Side-chain changes in an antibody Fv modelled against a DUF427 protein

The target was a DUF427 domain-containing protein from Sneathiella.

Target sequence (residues written without a prefix): MQSAPGFTNNPAHKIVISLSSKRCHIFCDDQLIASTENALELDESGYATRYYIPLSDCTQSFFVPSDHTTYCPFKGHARYWSLMVGGRKIKNAVWGYDAPFNECAALKDHVCFYTELEGFDLRAD

Starting Fv (H: heavy, L: light, numbered sequentially along each chain): VH: EVQLQQSGVELVRAGSSVKMSCKASGYTSTDLDINWVKQRPGQGLEWIGYNDFGDGYTTYNEKFKGKTTLTVDKSSNTAYMQLRSLTSEDSAVYFCARLSGGPPQRGLDYWGQGTTLTVSS VL: DIQMTQIPSSLSASLGDRVSISCRASQDISNILNWYQQKPDGTIKLLIYFASNLYSGVPSRFSGSGSGTDYSLTISNLEQEDIATYFCQQSYSRRLTFGGGTKLEIK

Co-folded model of the target and the binder:
Amino acid sequence: MQSAPGFTNNPAHKIVISLSSKRCHIFCDDQLIASTENALELDESGYATRYYIPLSDCTQSFFVPSDHTTYCPFKGHARYWSLMVGGRKIKNAVWGYDAPFNECAALKDHVCFYTELEGFDLRAD
Amino acid sequence: EVQLQQSGVELVRAGSSVKMSCKASGYTSTDLDINWVKQRPGQGLEWIGYNDFGDGYTTYNEKFKGKTTLTVDKSSNTAYMQLRSLTSEDSAVYFCARLSGGPPQRGLDYWGQGTTLTVSS
Amino acid sequence: DIQMTQIPSSLSASLGDRVSISCRASQDISNILNWYQQKPDGTIKLLIYFASNLYSGVPSRFSGSGSGTDYSLTISNLEQEDIATYFCQQSYSRRLTFGGGTKLEIK
């Protein structure tokens, strides 16, 4: 169990994770790739709300494992997947935290999609 | 730290072909997304296409599909761009650059030094 | 293809000045807009990603703003080393496109 070191250097930074009351559907190139009633909403200083989807609620046949990794001093080490949808590859469009820091522990077993990219349609209602 | 080292200056005749290279170092993953960019003298930047080192997946700018072939050699961590049927309009500096993959960052964060191609008639 | 229109094409300013460069996309690009600096020797560096995020090692006198279709790069307190050509570029689509560039000169 590890506490996030980022808050020592930036104590004003805020991350709030809450269970969403919305049904979330994510489409890419008109294919449904995730559908859940159990999304997490992550609100972070300076960023728009991110929806974290239980991995079990994703159509994982579209997922291609990636060895890309990034580090967030507030969340932990992110691992990635690409999506392959209808022969189009969307590289590193999905990420998650296998061992998130204590402050973001709820993110475990959830993934987030880079829905700003061309072809994505995130519906939260 | 990723470094991209490109092959040297090319002077070639019109009608011929040329193959230039972009060698990546300081990289330990197959997650290298190499993009090629053309810049004619005094002109802006024009995206040609990319290769994925992991699986060889490619996408081309339509303008360049009949002109270029992009390949990778994973064993040497080297990307290649071949240009064929050269004309004076192909005279330019050609850059390779890595596209970073992870929100919010999706920029070309490492650039090669460029390869200058001069096509003589 | 997404057209990126960059204004002005050239700019002349004095040391210490504050300048801004405009970049307009032909459609909404969801803030996936980058700014690059090309020095006179031809070398290119990333300055700003995702419209407003400063890339590591870039001086804080550079800043980016905007959303939707309209974006800008601001350089405060111009220094001699800022002589360069500046490009905006969108990564919203996998078919990357660049603005036409803005050549900055110090008078």
């Amino acid at each position: 169990m590890q506490s996030a070191p980022g808050f020592t250097n930036n104590p004003a930074h805020k991350i709030v994770i809450s269970l969403s009351s919305k049904r979330c559907h994510i489409f890419c190139d008109d294919q449904l790739i995730a559908s859940t009633e159990n999304a997490l909403e992550l609100d972070e200083s300076g960023y728009a709300t991110r929806y974290y989807i239980p991995l079990s609620d994703c159509t994982q046949s579209f997922f291609v494992p990636s060895d890309h990794t990034t580090y967030c001093p507030f969340k932990g080490h992110a691992r990635y997947w690409s999506l392959m949808v209808g022969g189009r590859k969307i590289k590193n469009a999905v990420w998650g935290y296998d061992a998130p820091f204590n402050e973001c522990a709820a993110l475990k077993d959830h993934v987030c999609f880079y829905t700003e990219l061309e072809g994505f349609d995130l519906r939260a209602d | 730290e990723v470094q991209l080292q490109q092959s040297g200056v090319e002077l070639v005749r019109a009608g011929s072909s040329v193959k230039m290279s972009c060698k990546a170092s300081g990289y330990t993953s197959t997650d290298l997304d190499i993009n090629w960019v053309k810049q004619r003298p005094g002109q802006g930047l024009e995206w040609i296409g990319y290769n994925d080192f992991g699986d060889g997946y490619t996408t081309y700018n339509e303008k360049f599909k009949g002109k270029t072939t992009l390949t990778v050699d994973k064993s040497s961590n080297t990307a290649y761009m071949q240009l064929r049927s050269l004309t004076s309009e192909d005279s330019a500096v050609y850059f390779c650059a890595r596209l970073s993959g992870g929100p919010p960052q999706r920029g070309l964060d490492y650039w090669g030094q460029g390869t200058t191609l001069t096509v003589s008639s | 293809d997404i057209q990126m229109t960059q204004i002005p094409s050239s700019l002349s300013a004095s040391l210490g000045d504050r300048v801004s460069i405009s970049c307009r996309a032909s459609q909404d690009i969801s803030n996936i807009l980058n700014w690059y600096q090309q020095k006179p020797d031809g070398t290119i560096k990333l300055l700003i990603y995702f419209a407003s995020n400063l890339y590591s090692g870039v001086p804080s006198r550079f800043s980016g703003s905007g959303s939707g279709t309209d974006y800008s790069l601001t350089i405060s307190n111009l220094e001699q080393e800022d002589i360069a050509t500046y490009f905006c570029q969108q990564s919203y689509s996998r078919r990357l496109t660049f603005g036409g560039g803005t050549k900055l000169e110090i008078k």

All structures and changes in binding described here were predicted by computation, and none was measured.

Variant 1. With L:S93→T introduced, predicted affinity fell sharply from that of the starting design. In CDR-L3, the serine had hydrogen-bonded to E118 in a target loop, whereas threonine only rested against it. A new contact between L:F50 and E116 did not compensate. Threonine retains a hydroxyl, but its extra methyl may have hindered the geometry needed for the bond.

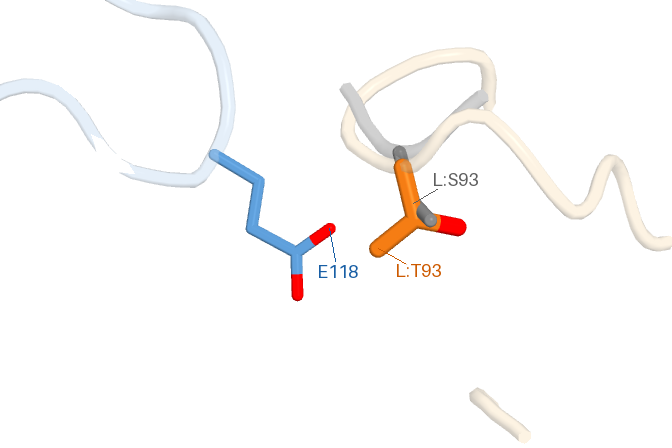
L:S93→T beside target E118, with the old side chain in gray, the new one in orange and target residues in blue. Here and below, any dashes link polar atoms that lie close in one sampled model; only those that persist from model to model count as bonds in the text.

Variant 2. For H:D31→N + L:Y92→P, predicted binding declined steeply. H:D31, in CDR-H1, had formed a salt bridge with K91 and hydrogen bonds to H68 and N92. L:Y92, in CDR-L3, had lain along E116, L117 and E118, with a backbone-to-backbone hydrogen bond to E118. The variant could not be placed reliably on the target. Either the lost charge or proline's constraint on the backbone could have been responsible.

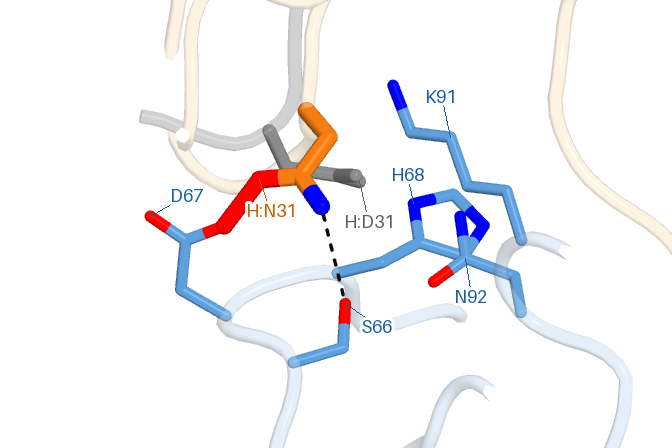
H:D31→N with target S66, D67, H68, K91 and N92.

Variant 3. As for H:D33→N + H:P103→N, the binder was predicted to bind far worse. H:D33 in CDR-H1 had touched K91, and H:P103 in CDR-H3 had nestled against W95 and Y114. No dependable arrangement of the complex emerged. A flexible, polar residue may suit those aromatic rings less well than proline, but the two changes were not separated.

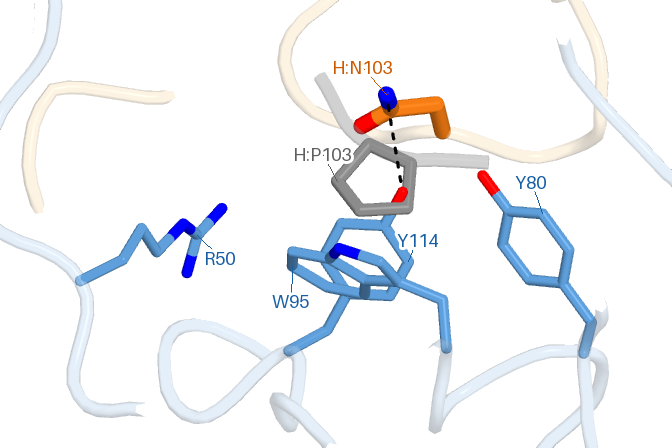
H:P103→N with target R50, Y80, W95 and Y114.

Variant 4. L:I32→W was predicted to be strongly affinity-reducing. The CDR-L1 isoleucine had fitted against Y114, E116 and L117, and with tryptophan the binding position became uncertain. The indole was probably too bulky for this space.

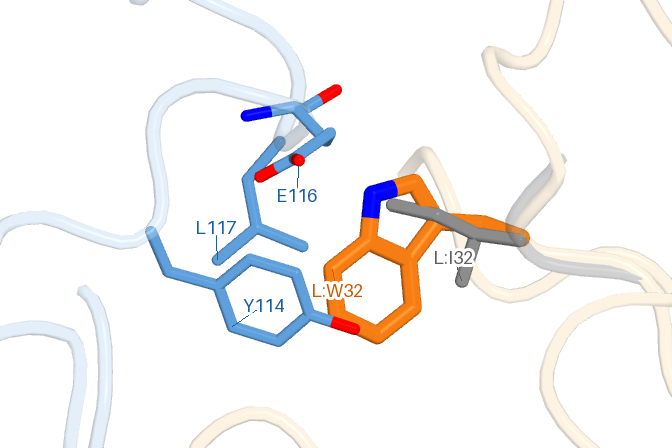
L:I32→W with target Y114, E116 and L117, the variant laid onto the earlier design's pose.

Variant 5. H:D55→S + L:Y92→R was expected to bind much more loosely than the starting design. The changes removed the CDR-H2 aspartate that paired with K89 and the aromatic ring lying along E116 to E118. Although arginine might seem to complement those glutamates, no reliable complex was obtained, and neither change could be singled out.

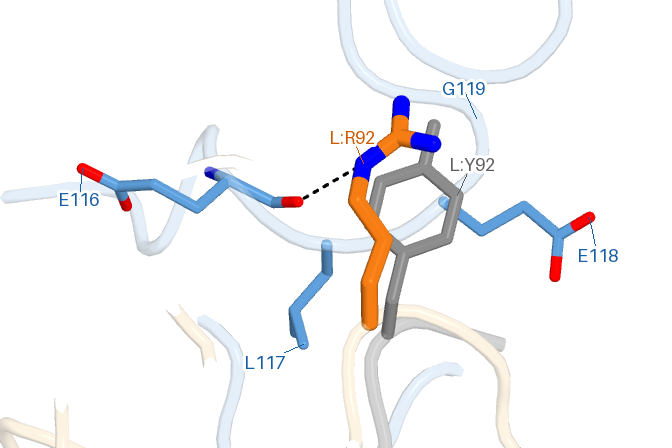
L:Y92→R with target E116, L117, E118 and G119.

Variant 6. With H:G101→R introduced, predicted affinity dropped markedly. This CDR-H3 glycine had hydrogen-bonded to H68 through its backbone, while the arginine variant had no well-defined placement. A long, positive side chain may have been hard to accommodate so close to the target and near K91.

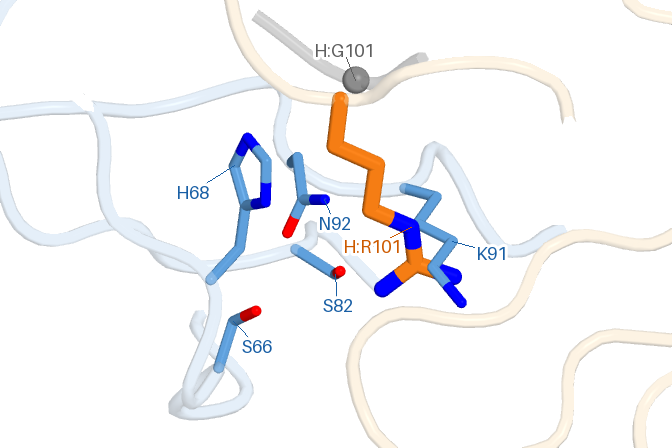
H:G101→R with target S66, H68, S82, K91 and N92, the variant laid onto the earlier design's pose.

Variant 7. For H:L32→T + H:P103→S, computed affinity declined. In CDR-H1, H:L32 had only grazed K91, and the threonine gained a backbone hydrogen bond to it. The K91 salt bridge shifted from H:D31 to H:D33. Serine at H:103 gave up proline's contact with W95 and scarcely reached Y114, which also lost contact with L:I32 but gained it with H:P104. Poorer coverage of the aromatic patch was a plausible cause, though not an isolated one.

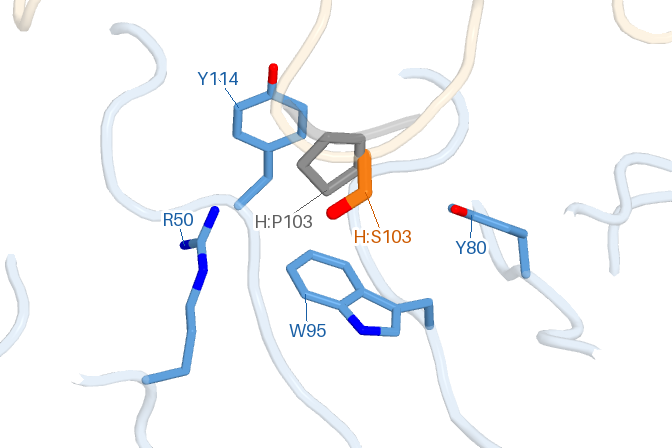
H:P103→S with target R50, Y80, W95 and Y114.

Variant 8. As for L:R94→S, the binder ended up with better predicted binding. The CDR-L3 arginine had made only glancing contact with E118. Serine instead hydrogen-bonded to R88, and the H:G101 backbone gained a bond to N92. Removing a long, positive side chain near the target's basic R88 and K91 may also have helped. This became the best design so far, and L:S94 was carried forward.

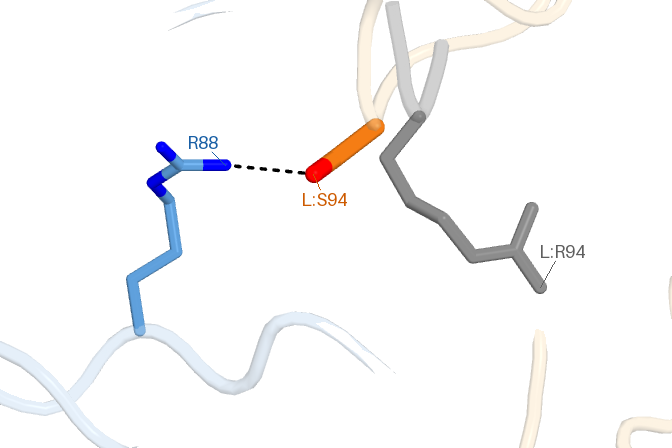
L:R94→S with target R88.

Variant 9. L:S91→M + L:S94→Y was predicted to reduce affinity relative to the best design so far. At L:91 in CDR-L3, methionine merely brushed L117, as serine had. Tyrosine traded the R88 bond for contact with I90, K91 and L117 and a hydrogen bond to the K91 backbone. The heavy chain gained contacts with H68 and Y80 but lost hydrogen bonds to D67, G87 and N92, suggesting that the added bulk had shifted its fit.

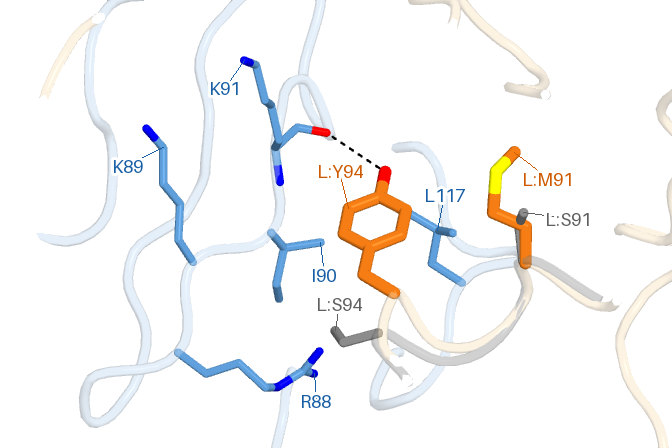
L:S94→Y and L:S91→M with target R88, K89, I90, K91 and L117.

Variant 10. H:D33→E + L:I32→F was expected to bind more loosely than the best design so far. In that design H:D33 formed a salt bridge with K91, but the longer glutamate only touched the lysine. Phenylalanine kept isoleucine's partners, Y114, E116 and L117. Elsewhere, H:D31 lost its close fit against H68, and H:D52 and H:R106 each lost a contact with K91. Either enlargement could have disturbed the interface.

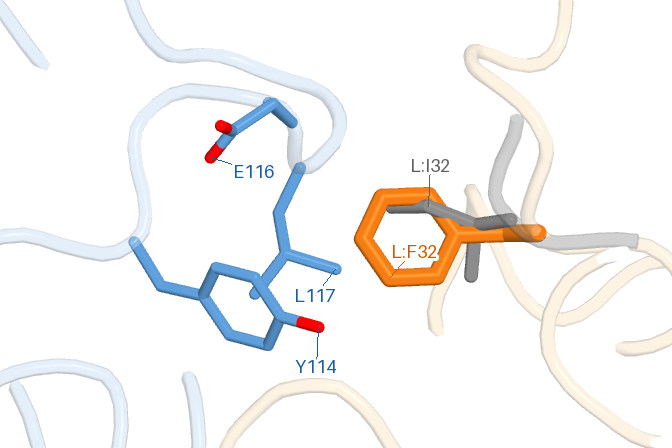
L:I32→F with target Y114, E116 and L117.

Variant 11. With H:G101→A introduced, predicted affinity held about steady. Glycine's backbone bond to N92 gave way to contact between alanine and both H68 and N92. The bonds from H:R106 to the K91 backbone and from L:S94 to R88 were also lost. The site apparently had room for a methyl, although arginine had fared badly. The change was not kept.

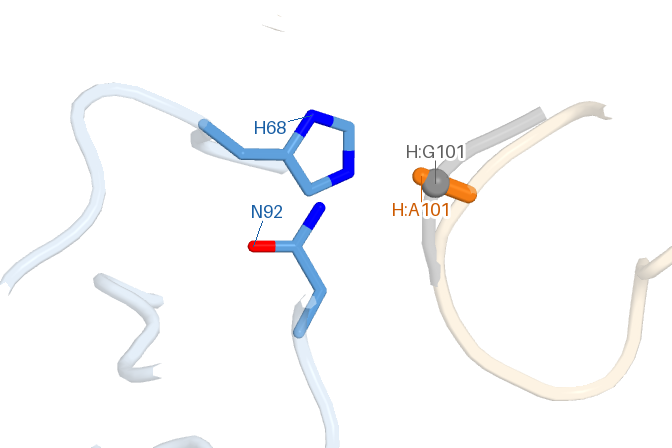
H:G101→A with target H68 and N92.

Variant 12. For H:P104→W + L:I32→V, predicted affinity improved greatly. The CDR-H3 tryptophan preserved proline's backbone hydrogen bond to Y114 and extended onto Y47, A48 and R50, a surface offering aromatic, nonpolar and cationic partners for an indole. The smaller valine retained E116 and L117 but released Y114. Backbone bonds formed from H:P103 to R50, H:L32 to K91 and H:G101 to H68, while H:D31 and H:G101 lost their bonds to N92. The added tryptophan surface was a likely contributor, but neither change was tested alone. Both were carried forward in the new best design so far.

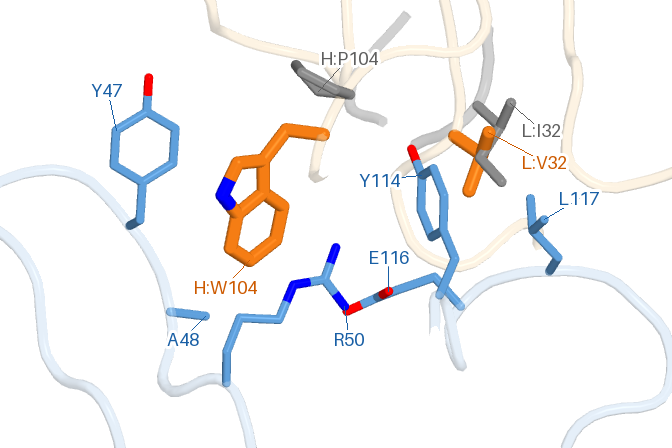
H:P104→W and L:I32→V with target Y47, A48, R50, Y114, E116 and L117.

Variant 13. As for H:D33→G, the binder was predicted to bind about as well as before. Glycine lost aspartate's salt bridge and nearly all its contact with K91, and the H:L32 backbone bond to K91 disappeared too. This bridge therefore seemed dispensable, perhaps because H:D31 and H:D52 also paired with the lysine. The change was not retained.

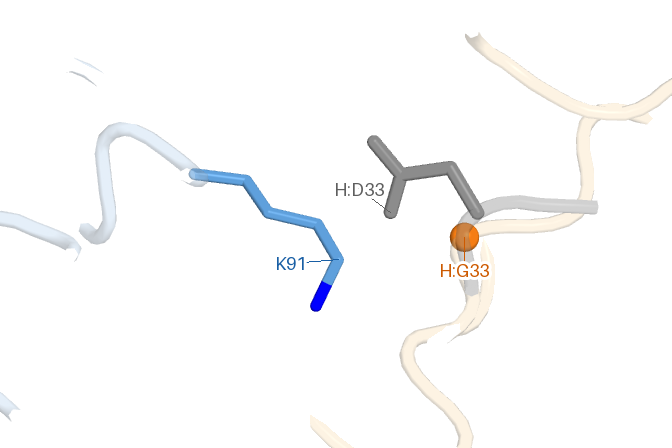
H:D33→G with target K91.

Variant 14. H:D33→Q was affinity-reducing in the prediction. Glutamine touched K91 without a salt bridge, H:L32 lost its backbone bond to K91, and H:R106 gained a bond to the N92 backbone. Glycine had incurred the same losses without penalty, so charge alone was an unlikely explanation. Here H:D31 also lost its close fit against K91, suggesting crowding by the longer side chain, as may have occurred with glutamate.

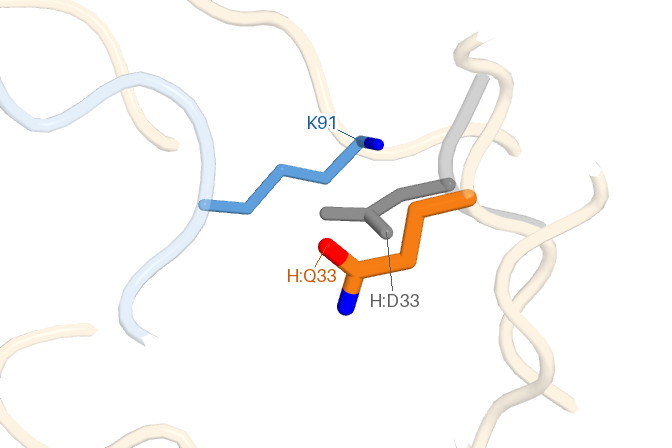
H:D33→Q with target K91.

Variant 15. L:S93→Y was expected to bind far more loosely than the best design so far. It removed the serine that hydrogen-bonded to E118, and the complex could no longer be modelled with confidence. Together with the threonine result, this suggested that a hydroxyl served here only on a very small side chain.

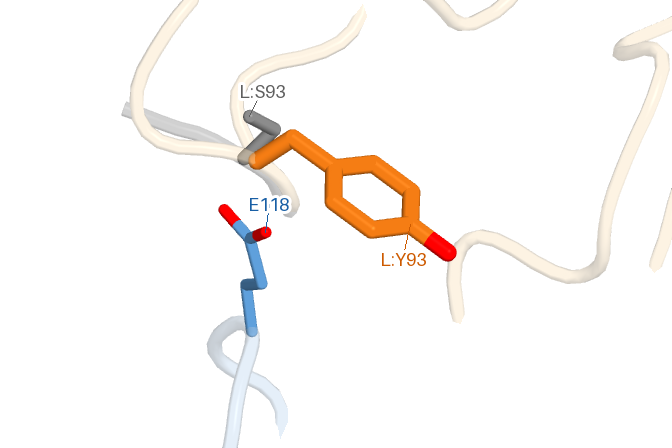
L:S93→Y with target E118.

Variant 16. With H:P103→A + L:V32→I introduced, predicted affinity fell steeply. Proline had rested on W95 and bonded to R50 through its backbone, whereas alanine touched and bonded to Y114 instead. Isoleucine kept valine's contact with E116 but not with L117. H:D31 exchanged contacts with S66 and K91 for contacts with H68, and H:Y57 reached M84. The interface appeared to have shifted, perhaps because CDR-H3 was less rigid, though the restored isoleucine may have contributed.

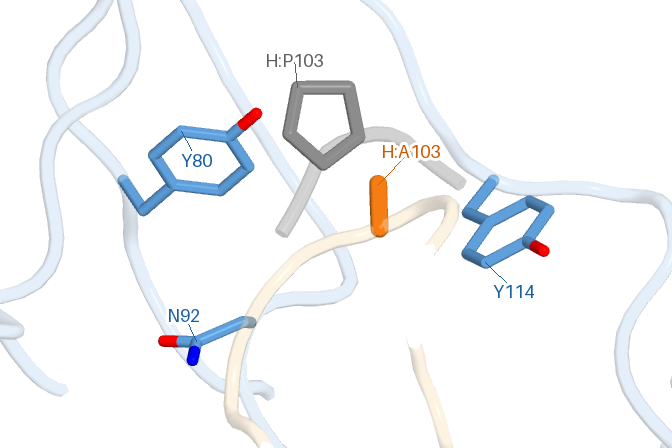
H:P103→A with target Y80, N92 and Y114, the old binder laid onto the new pose.

Variant 17. For H:P103→Y, predicted binding declined sharply. Tyrosine still touched W95, and it lay against and hydrogen-bonded to R50. H:G102 gained a backbone bond to H68, and L:S94 regained its bond to R88. However, H:D31 lost its hydrogen bonds to S66 and K91, and H:L32 lost its bond to K91. The local contacts did not explain the decline. Proline's compact, rigid ring may have mattered more, consistent with the weaker predictions for every variant that replaced it.

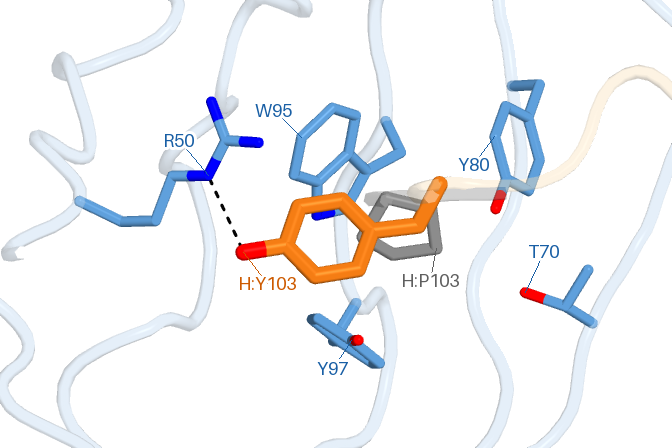
H:P103→Y with target R50, T70, Y80, W95 and Y97.

The best design overall was variant 12, carrying H:P104→W + L:I32→V + L:R94→S. Its interface was modelled with confidence, and its predicted binding was far better than that of the starting design.

Final Fv: VH: EVQLQQSGVELVRAGSSVKMSCKASGYTSTDLDINWVKQRPGQGLEWIGYNDFGDGYTTYNEKFKGKTTLTVDKSSNTAYMQLRSLTSEDSAVYFCARLSGGPWQRGLDYWGQGTTLTVSS VL: DIQMTQIPSSLSASLGDRVSISCRASQDISNVLNWYQQKPDGTIKLLIYFASNLYSGVPSRFSGSGSGTDYSLTISNLEQEDIATYFCQQSYSSRLTFGGGTKLEIK

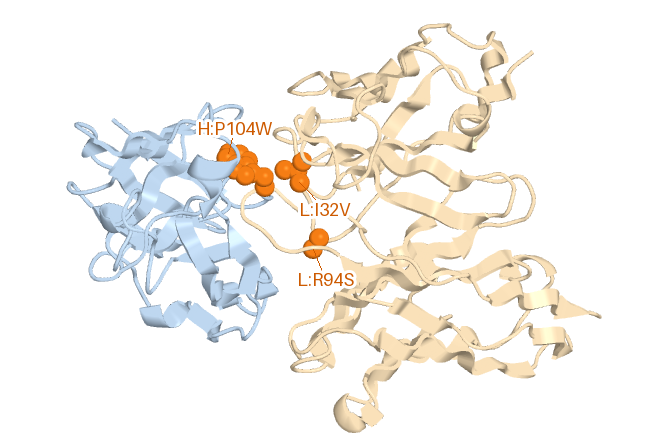
The whole final complex, with the target in pale blue, the binder in pale orange and side chains that differ from the start as orange spheres.

Against this target, the predictions favored acidic residues facing K89 and K91. In the final design these included H:D31, H:D52 and H:D55, with H:Y57 lying along K89 and H:S29 and H:T30 bonding to D67. At H:33, aspartate or glycine served, whereas variants with longer side chains fared worse. In CDR-H3, the predictions favored glycine or alanine at H:101, proline at H:103 against W95, and a large aromatic at H:104 reaching Y47, A48 and R50, while H:R106 covered Y114 and L117.

Along the target loop from Y114 to E118, they favored a small aliphatic residue at L:32, the retained tyrosine at L:92 and serine at L:93 to bond with E118. Serine was also preferred to arginine at L:94, although its R88 bond was absent from the final model. Support for H:D31, H:D55, L:V32, L:Y92 and H:W104 came from modelled contacts and paired changes, so their individual contributions remained uncertain. The clearest things to avoid, on these predictions, were bulk at L:32 and H:101, enlargement of L:S93 and replacement of H:P103.